# Side-chain swaps in a nanobody against an oak S-protein homolog

The target is the S-protein homolog from Quercus lobata: MNAEADEFEVHNLATRTSKINVTCANSFTDFPSFFIGYAEKHVFEIENANANINCFFRWTGVIHKFQIYDVERDQCVTCIWNLKANGPCFQDQLRGGEKCYDWYS

The starting nanobody, numbered sequentially along its chain, is: QVQLVESGGGLVQAGGSLRLSCTASGYTSGIRSMAWYRQAPGKERELVAAIARSGRTLYADSVKGRFTISRDNTKNTVSLQMDSLKPEDTAVYYCNARLFNKERHTIDEFWGQGTQVTVSS

Computed backbone of the complex, before any changes:
Amino acid sequence: MNAEADEFEVHNLATRTSKINVTCANSFTDFPSFFIGYAEKHVFEIENANANINCFFRWTGVIHKFQIYDVERDQCVTCIWNLKANGPCFQDQLRGGEKCYDWYS
Amino acid sequence: QVQLVESGGGLVQAGGSLRLSCTASGYTSGIRSMAWYRQAPGKERELVAAIARSGRTLYADSVKGRFTISRDNTKNTVSLQMDSLKPEDTAVYYCNARLFNKERHTIDEFWGQGTQVTVSS
Repeated sequence: MNAEADEFEVHNLATRTSKINVTCANSFTDFPSFFIGYAEKHVFEIENANANINCFFRWTGVIHKFQIYDVERDQCVTCIWNLKANGPCFQDQLRGGEKCYDWYS
Repeated sequence: QVQLVESGGGLVQAGGSLRLSCTASGYTSGIRSMAWYRQAPGKERELVAAIARSGRTLYADSVKGRFTISRDNTKNTVSLQMDSLKPEDTAVYYCNARLFNKERHTIDEFWGQGTQVTVSS
């Protein structure tokens, strides 16, 4: 257990028919990939998370990219992303609700 | 499996200060973030401040520059220093802890019972 790690949560609301394969990295580390079934949440930890985090999200017939952590854009203590078919949505801890983005690609 | 006990609430004049404290007990090794929320009569509970295990903080706009959240990871204590208090800060303040379950990749959330803060004009 790393005392300095912060947590990120991803939630598959994008596809009912296949699991999402999630592969993330920052400029220092490639993180282990994982799969998320529909409506499942997956929490993971990032050590020294003062760097941007880039991810690929793959399911049947789909490859998407998105930066799930931008040190200037994102204000979170637990960073929660709801993945939807049209894009990832950030859960706003301060005001409630979501801020949704287009997939990078 | 985690109990949170708040202290430090009370009655204070506007412009005054209070320090809230919250200590976690039980299975505390999994605690990641801790936070203070508040709920005024007739309003929804709102996030006041949060602090990650790493020390990264987040503050509601209404309290920035007046409140300071801090934590002691060895004692599993989170504190909220509240300065320049206003009547609008009157609320029940709740301690919150989020625990990471590494085996399930989930977060469990725990709440204290709350402590009253009343700021008179």

Every structure and outcome here is a computed prediction, and none comes from an experiment.

## S29M

Binder S29, in CDR1, only grazes target M1. What happens when it becomes methionine?

Result: The predicted effect is neutral, and the starting design stays. M29 also just brushes target M1, so the longer side chain apparently finds little to hold.

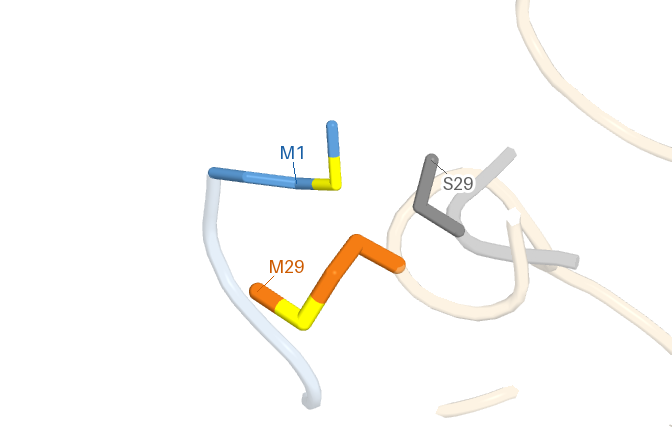
S29M beside target M1, with the old side chain gray, the new one orange and target residues blue. The close-ups each come from a single predicted structure, whose polar contacts are dashed; the discussion ignores those that don't recur across predictions.

## I107N

In CDR3, I107 rests against target E7 and V43. How does a polar asparagine fare here?

Result: The predicted effect is positive, making this mutant the best design so far. N107 stays against target V43 and hydrogen-bonds to E7, while binder R32 and R53 gain salt bridges to target E7 and E45, respectively. An amide probably suits this partly charged surface better than a hydrocarbon does.

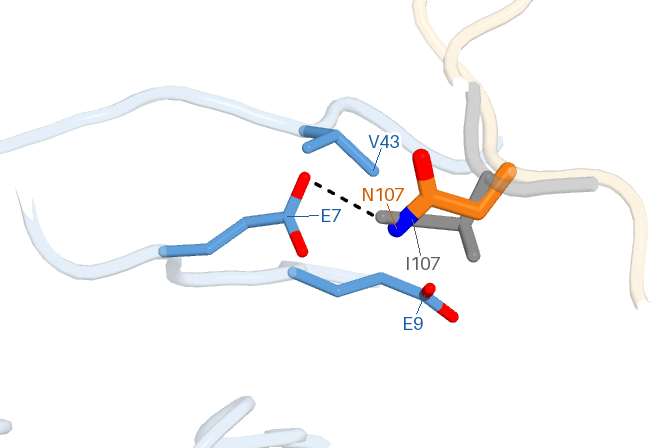
I107N with target E7, E9 and V43.

## A52V

A52 of CDR2 lies just within reach of target D6 and V77. What does the larger valine do?

Result: The swap has a strongly negative predicted effect and is dropped. V52 presses against both residues, but binder L58 loses contact with target Q75. The branched side chain may crowd the site and shift CDR2.

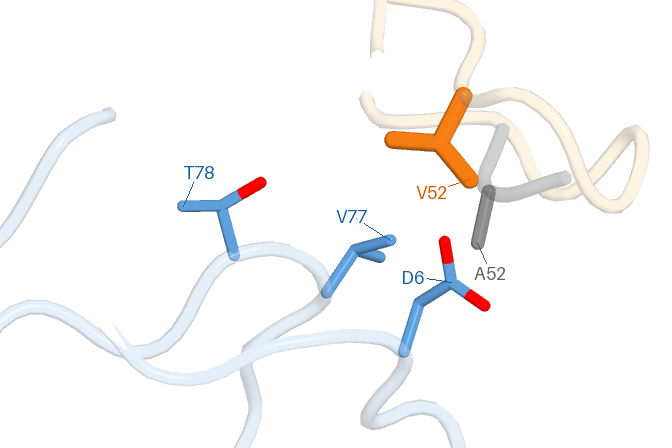
A52V near target D6, V77 and T78.

## F100E

The ring of F100, in CDR3, lies against target V43. What if glutamate replaces it?

Result: The prediction is essentially unchanged, so F100 stays. E100 sits near the like charge of target E45, and binder R32 trades its salt bridge with target E7 for contact with V43. The contacts do not explain why this costs so little.

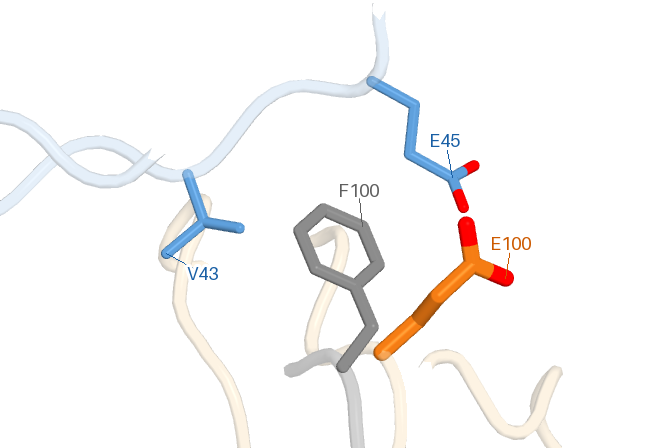
F100E alongside target V43 and E45.

## L58A

L58 in CDR2 nestles against target Q75, C76 and L94. What follows from shortening it to alanine?

Result: The predicted effect is negative, and leucine is kept. A58 only skims target Q75, V77 and L94, and binder T106 loses contact with target K41. Leucine's reach seems necessary to cover this partly hydrophobic patch.

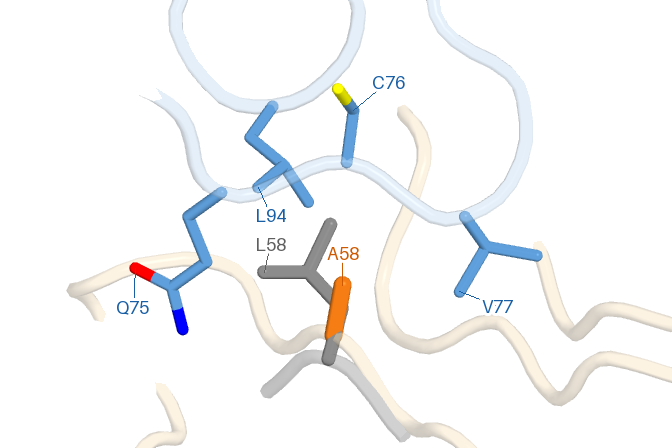
L58A among target Q75, C76, V77 and L94.

## R53Q, R56D, L58G and F100Y

In CDR2, R53 and R56 form salt bridges with target E45 and D6, respectively, and L58 covers target Q75, C76 and L94. F100 of CDR3 meets target V43. How does a mutant with R53Q, R56D, L58G and F100Y fare?

Result: It is discarded, with a large negative predicted effect. No reliable bound arrangement emerges. Placing an acid near target D6 and removing the leucine side chain are plausible causes, though the swaps act together here.

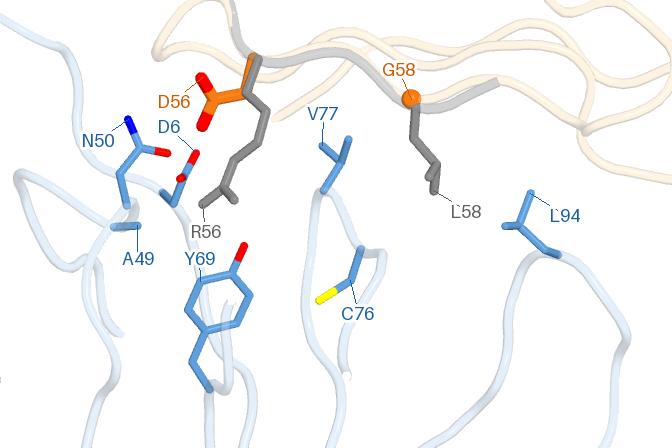
R56D and L58G overlaid on the earlier design's pose, with target residues including D6, C76, V77 and L94.

## R53N, S54D, F100I and R104I

CDR2's R53 pairs with target E45, and its neighbor S54 hydrogen-bonds to target D6. In CDR3, F100 contacts target V43 and R104 grazes target K41. What comes of combining R53N, S54D, F100I and R104I?

Result: The predicted effect is strongly negative, and none of the swaps is kept. The nanobody cannot be placed on the target with confidence. Losing two arginines while adding an aspartate may make it a poor match for this acidic surface.

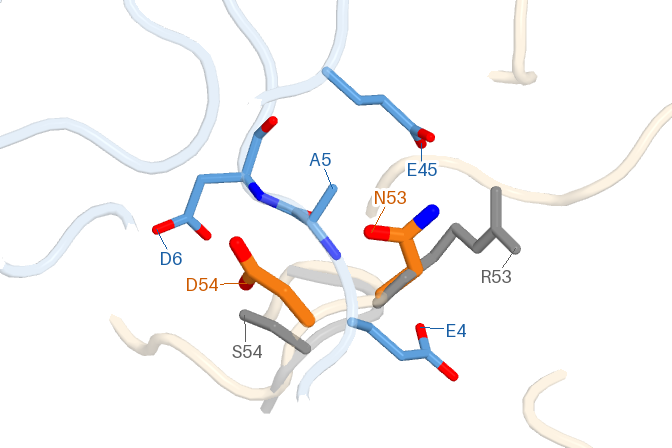
S54D and R53N superimposed on the earlier design's pose, with target E4, A5, D6 and E45.

## R32K, S54H, R56Y and R98F

R32 in CDR1 forms salt bridges with target E7 and E45, as R98 in CDR3 does with target E9. S54 and R56 in CDR2 both engage target D6. What do R32K, S54H, R56Y and R98F do together?

Result: A large negative predicted effect rules this mutant out. K32 still pairs with target E45, and H54 bonds to target D6. Y56, however, lies against target N2, A3 and E4, and F98 merely brushes target T78. The lost salt bridges may be responsible, but no swap is isolated.

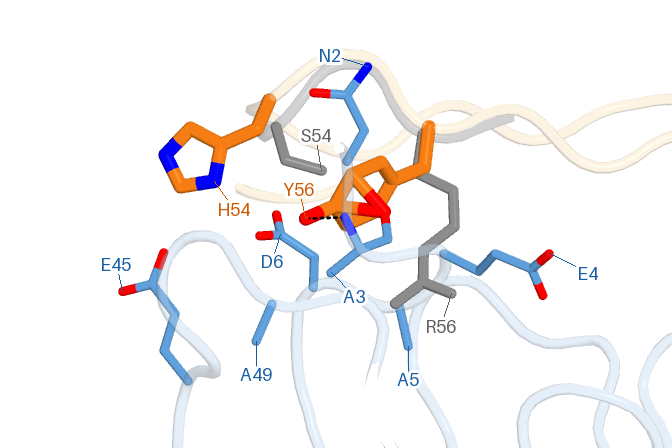
R56Y and S54H with target residues including N2, A3, E4 and D6.

## R32G

CDR1's R32 lies against target E7 and E45 and pairs with their charges. What happens when glycine removes the side chain?

Result: The predicted effect is positive, and R32G joins I107N in the best design so far. G32 hardly reaches target E7, but binder R98 now contacts target T78, and binder F100 extends onto target F44 and E45. Removing the arginine may let CDR3 settle closer, outweighing the lost salt bridges.

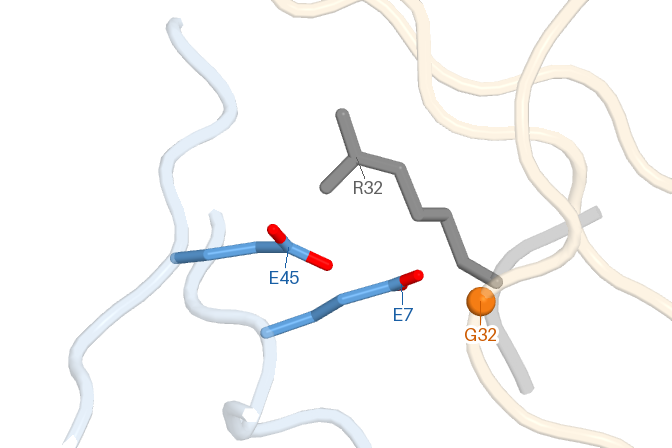
R32G facing target E7 and E45.

## R53S

R53 in CDR2 forms a salt bridge with target E45. How does a small serine compare?

Result: The two are about level in the prediction, so R53 stays. S53 hydrogen-bonds to the backbone of target A5, and binder S54 adds a backbone bond to the same residue. These may make up for the missing charge pair.

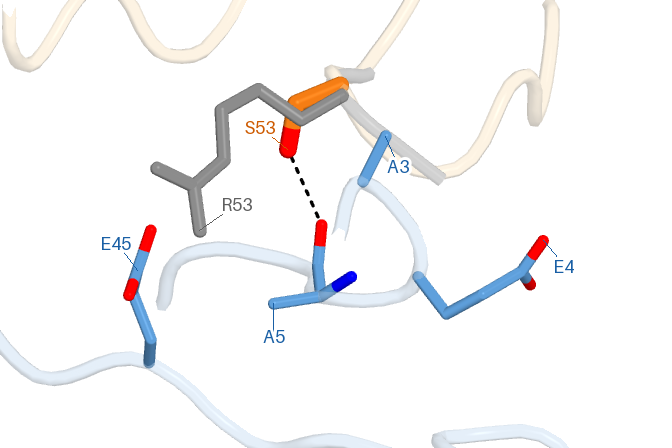
R53S with target A3, E4, A5 and E45.

## A50E, R53S, F100L and K102R

In CDR2, A50 touches target V77 and R53 pairs with target E45. In CDR3, F100 covers target V43, F44 and E45, while K102 has no lasting contact. What is the effect of A50E, R53S, F100L and K102R?

Result: Together they have a positive predicted effect, and all four enter the best design so far. E50 stays against target V77 and hydrogen-bonds to T78. S53 has no consistent partner, but R102 now forms a salt bridge with target E45, and L100 rests on target V43 and E45. Binder framework residue Y37 also bonds to target Q93. The new polar contacts may explain the gain, though no single swap can be credited.

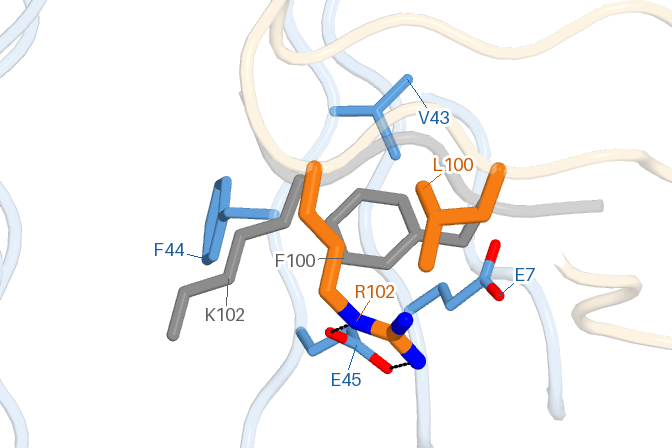
F100L and K102R near target E7, V43, F44 and E45.

## S54T

CDR2's S54 hydrogen-bonds to target D6. What does threonine, with its extra methyl group, do?

Result: Its predicted effect is neutral, and serine remains. T54 makes only glancing contact with target D6, which suggests that this hydrogen bond is dispensable.

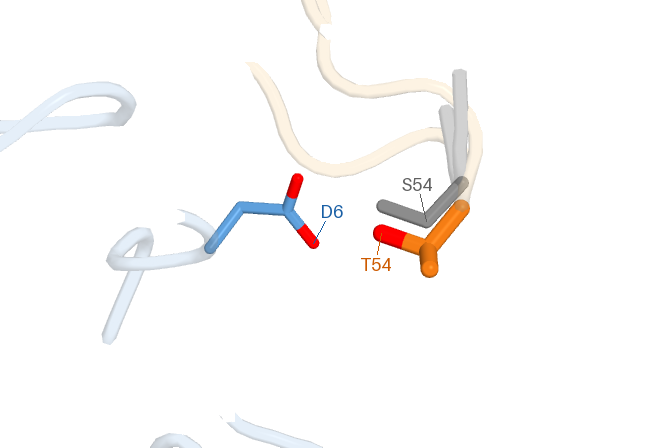
S54T next to target D6.

## A52G, S54G, R56Q and L100F

A52, S54 and R56 of CDR2 all engage target D6, with R56 also reaching target E4 and the backbone of A5 and E47. CDR3's L100 contacts target V43 and E45. How do A52G, S54G, R56Q and L100F play out?

Result: The predicted effect is strongly negative, and the mutant is set aside. The glycines scarcely reach target D6, and Q56 touches target E4 and D6 without a salt bridge. F100 keeps leucine's partners, while binder N107 shifts from target E9 and K41 to E7. A looser CDR2 and the lost charge may both contribute.

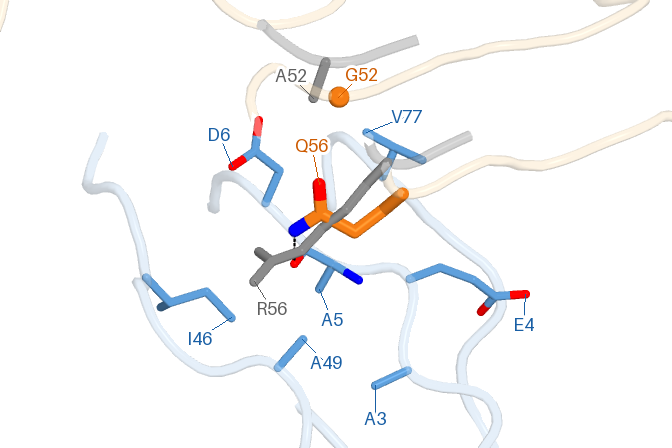
R56Q and A52G with target residues including E4, D6 and V77.

## N107I

In the best design so far, N107 of CDR3 hydrogen-bonds to target E9 and K41. What if the original isoleucine returns?

Result: The reversal has a negative predicted effect, so N107 stays. I107 leans on target V43 without those bonds, and binder Y37 loses its bond to target Q93. This supports the inference that position 107 benefits from a polar side chain.

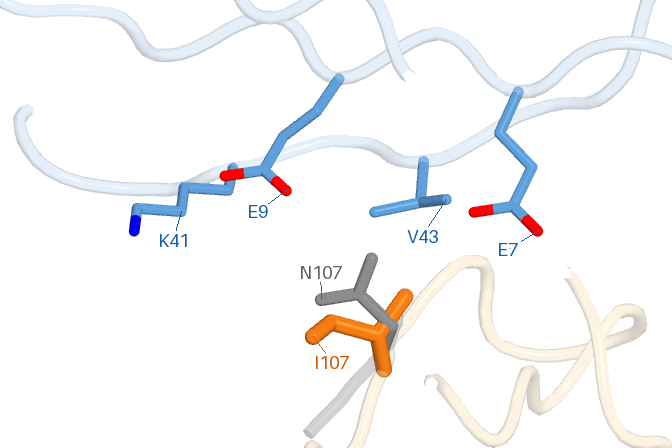
N107I among target E7, E9, K41 and V43.

## A52W

The methyl group of A52, in CDR2, now sits against target D6. How does tryptophan fare in its place?

Result: The predicted effect is negative and large, and alanine stays. The mutant has no dependable modelled position on the target. As with valine, the likely trouble is too little room.

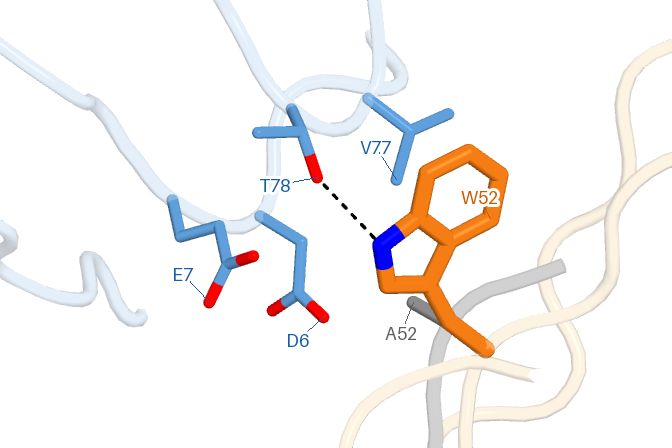
A52W with target D6, E7, V77 and T78.

## G32N, A52P, Y59F and H105Y

CDR1's G32 grazes target E7. In CDR2, A52 meets target D6 and Y59 brushes target L94. CDR3's H105 lies against target H42 and bonds backbone to backbone with V43. What follows from G32N, A52P, Y59F and H105Y?

Result: The combination is strongly negative in its predicted effect and is not kept. N32 hydrogen-bonds to target E7, P52 contacts target D6 and V77, and F59 and Y105 preserve the old contacts. Binder S33 loses its bond to target T78, and binder N107 its backbone bond to target K41. Proline may distort CDR2, but the contacts do not readily explain so large a drop.

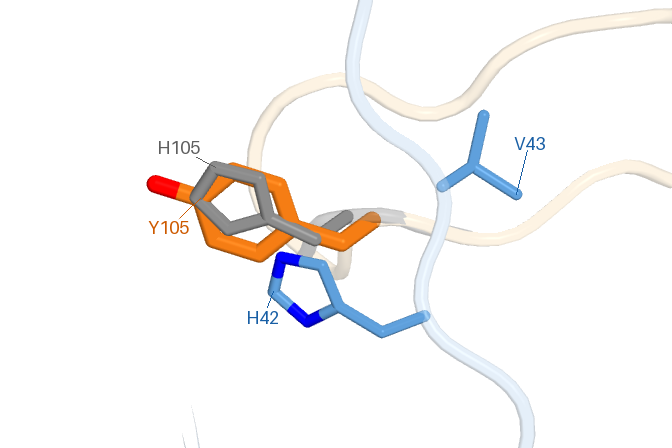
H105Y beside target H42 and V43.

## L58N

CDR2's L58 covers target Q75, C76 and L94. What does asparagine, similar in size but polar, do here?

Result: Leucine stays, because the predicted effect is negative. N58 contacts target A3 and V77 instead, and binder R56 gains a salt bridge with target E4. Taken with L58A, this suggests that the position needs both bulk and hydrophobic character.

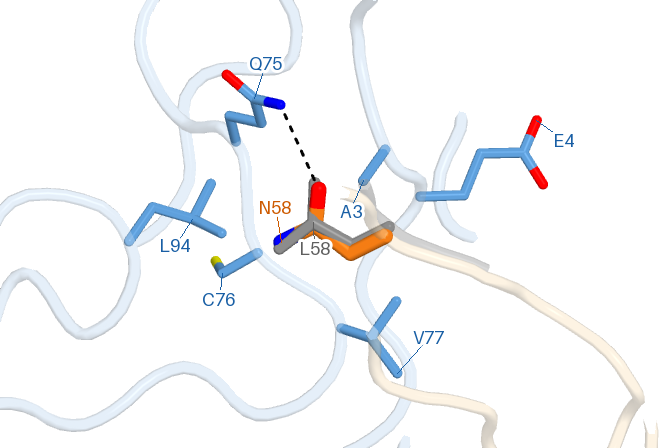
L58N with target residues including A3, Q75, C76, V77 and L94.

## S54K

S54 in CDR2 hydrogen-bonds to the acidic target residue D6. What happens with a lysine there?

Result: The swap is rejected, with a strongly negative predicted effect and no trustworthy model of the complex. Since threonine is tolerated without the hydrogen bond, lysine's length, or its charge so near binder R56, is the likelier problem.

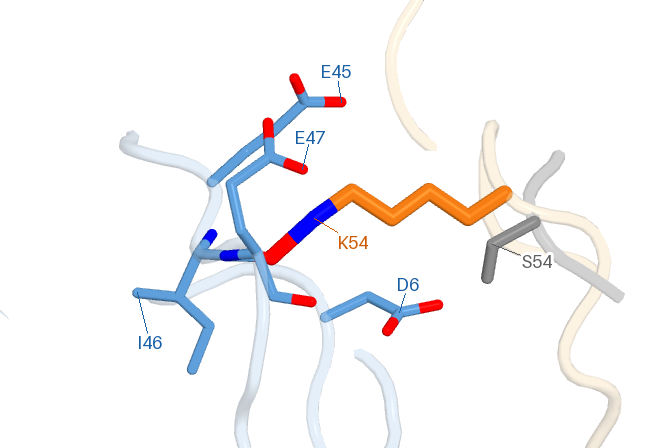
S54K near target D6, E45, I46 and E47.

## E50T, A52K, T57N and T106F

In CDR2, E50 engages target V77 and T78, A52 meets target D6, and T57 skims target E4 and V77. CDR3's T106 lightly touches target K41 and V43. How does a mutant with E50T, A52K, T57N and T106F compare?

Result: The predicted effect is heavily negative, and nothing is carried forward. Its placement is too uncertain to assign contacts. Crowding by K52 would fit the valine and tryptophan results, though the other swaps may contribute.

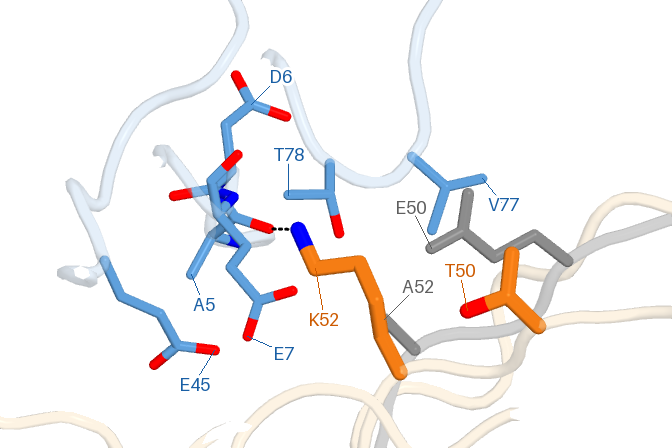
A52K and E50T with target residues including D6, E7, V77 and T78.

## Which design comes out best?

The overall best carries R32G, A50E, R53S, F100L, K102R and I107N. Relative to the start, the predicted effect is strongly positive, and the interface is modelled with confidence.

Its sequence is: QVQLVESGGGLVQAGGSLRLSCTASGYTSGIGSMAWYRQAPGKERELVAEIASSGRTLYADSVKGRFTISRDNTKNTVSLQMDSLKPEDTAVYYCNARLLNRERHTNDEFWGQGTQVTVSS

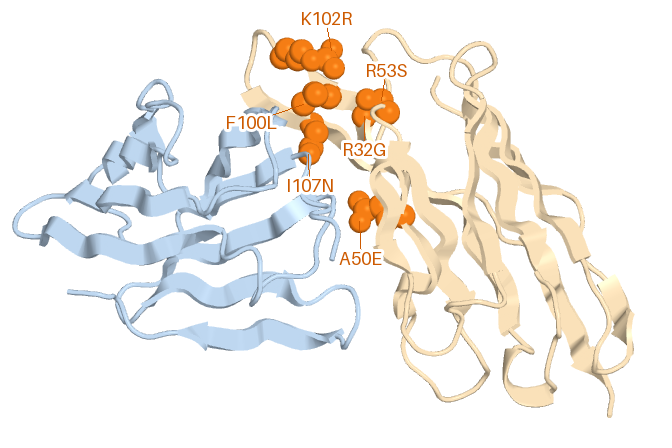
The whole final complex, with the target pale blue, the binder pale orange and side chains that differ from the start as orange spheres.

## What does this target want from a binder?

Along the target's strands, the predictions favor a polar amide at binder position 107, where asparagine bonds to target E9 and K41. Nearby, binder H105 pairs its backbone with target V43, L100 covers target V43 and E45, and R102 offers that glutamate a positive charge. Glycine is favored over arginine at binder position 32, perhaps because it leaves room for CDR3.

Around target D6, the favored CDR2 has alanine at 52, a small serine or threonine at 54 and arginine at 56, although that arginine is only ever replaced alongside other swaps. A hydrophobic leucine at 58 suits target Q75, C76 and L94. Binder S33 and E50 bond to target T78, and framework residues Y37, L47 and D61 hold the target loop from Q93 to R95.

The predictions disfavor added bulk at binder position 52, lysine at 54, a short or polar residue at 58 and isoleucine at 107. They also disfavor removing several arginines at once against this acidic surface, even though an individual salt bridge can be given up when other contacts take its place.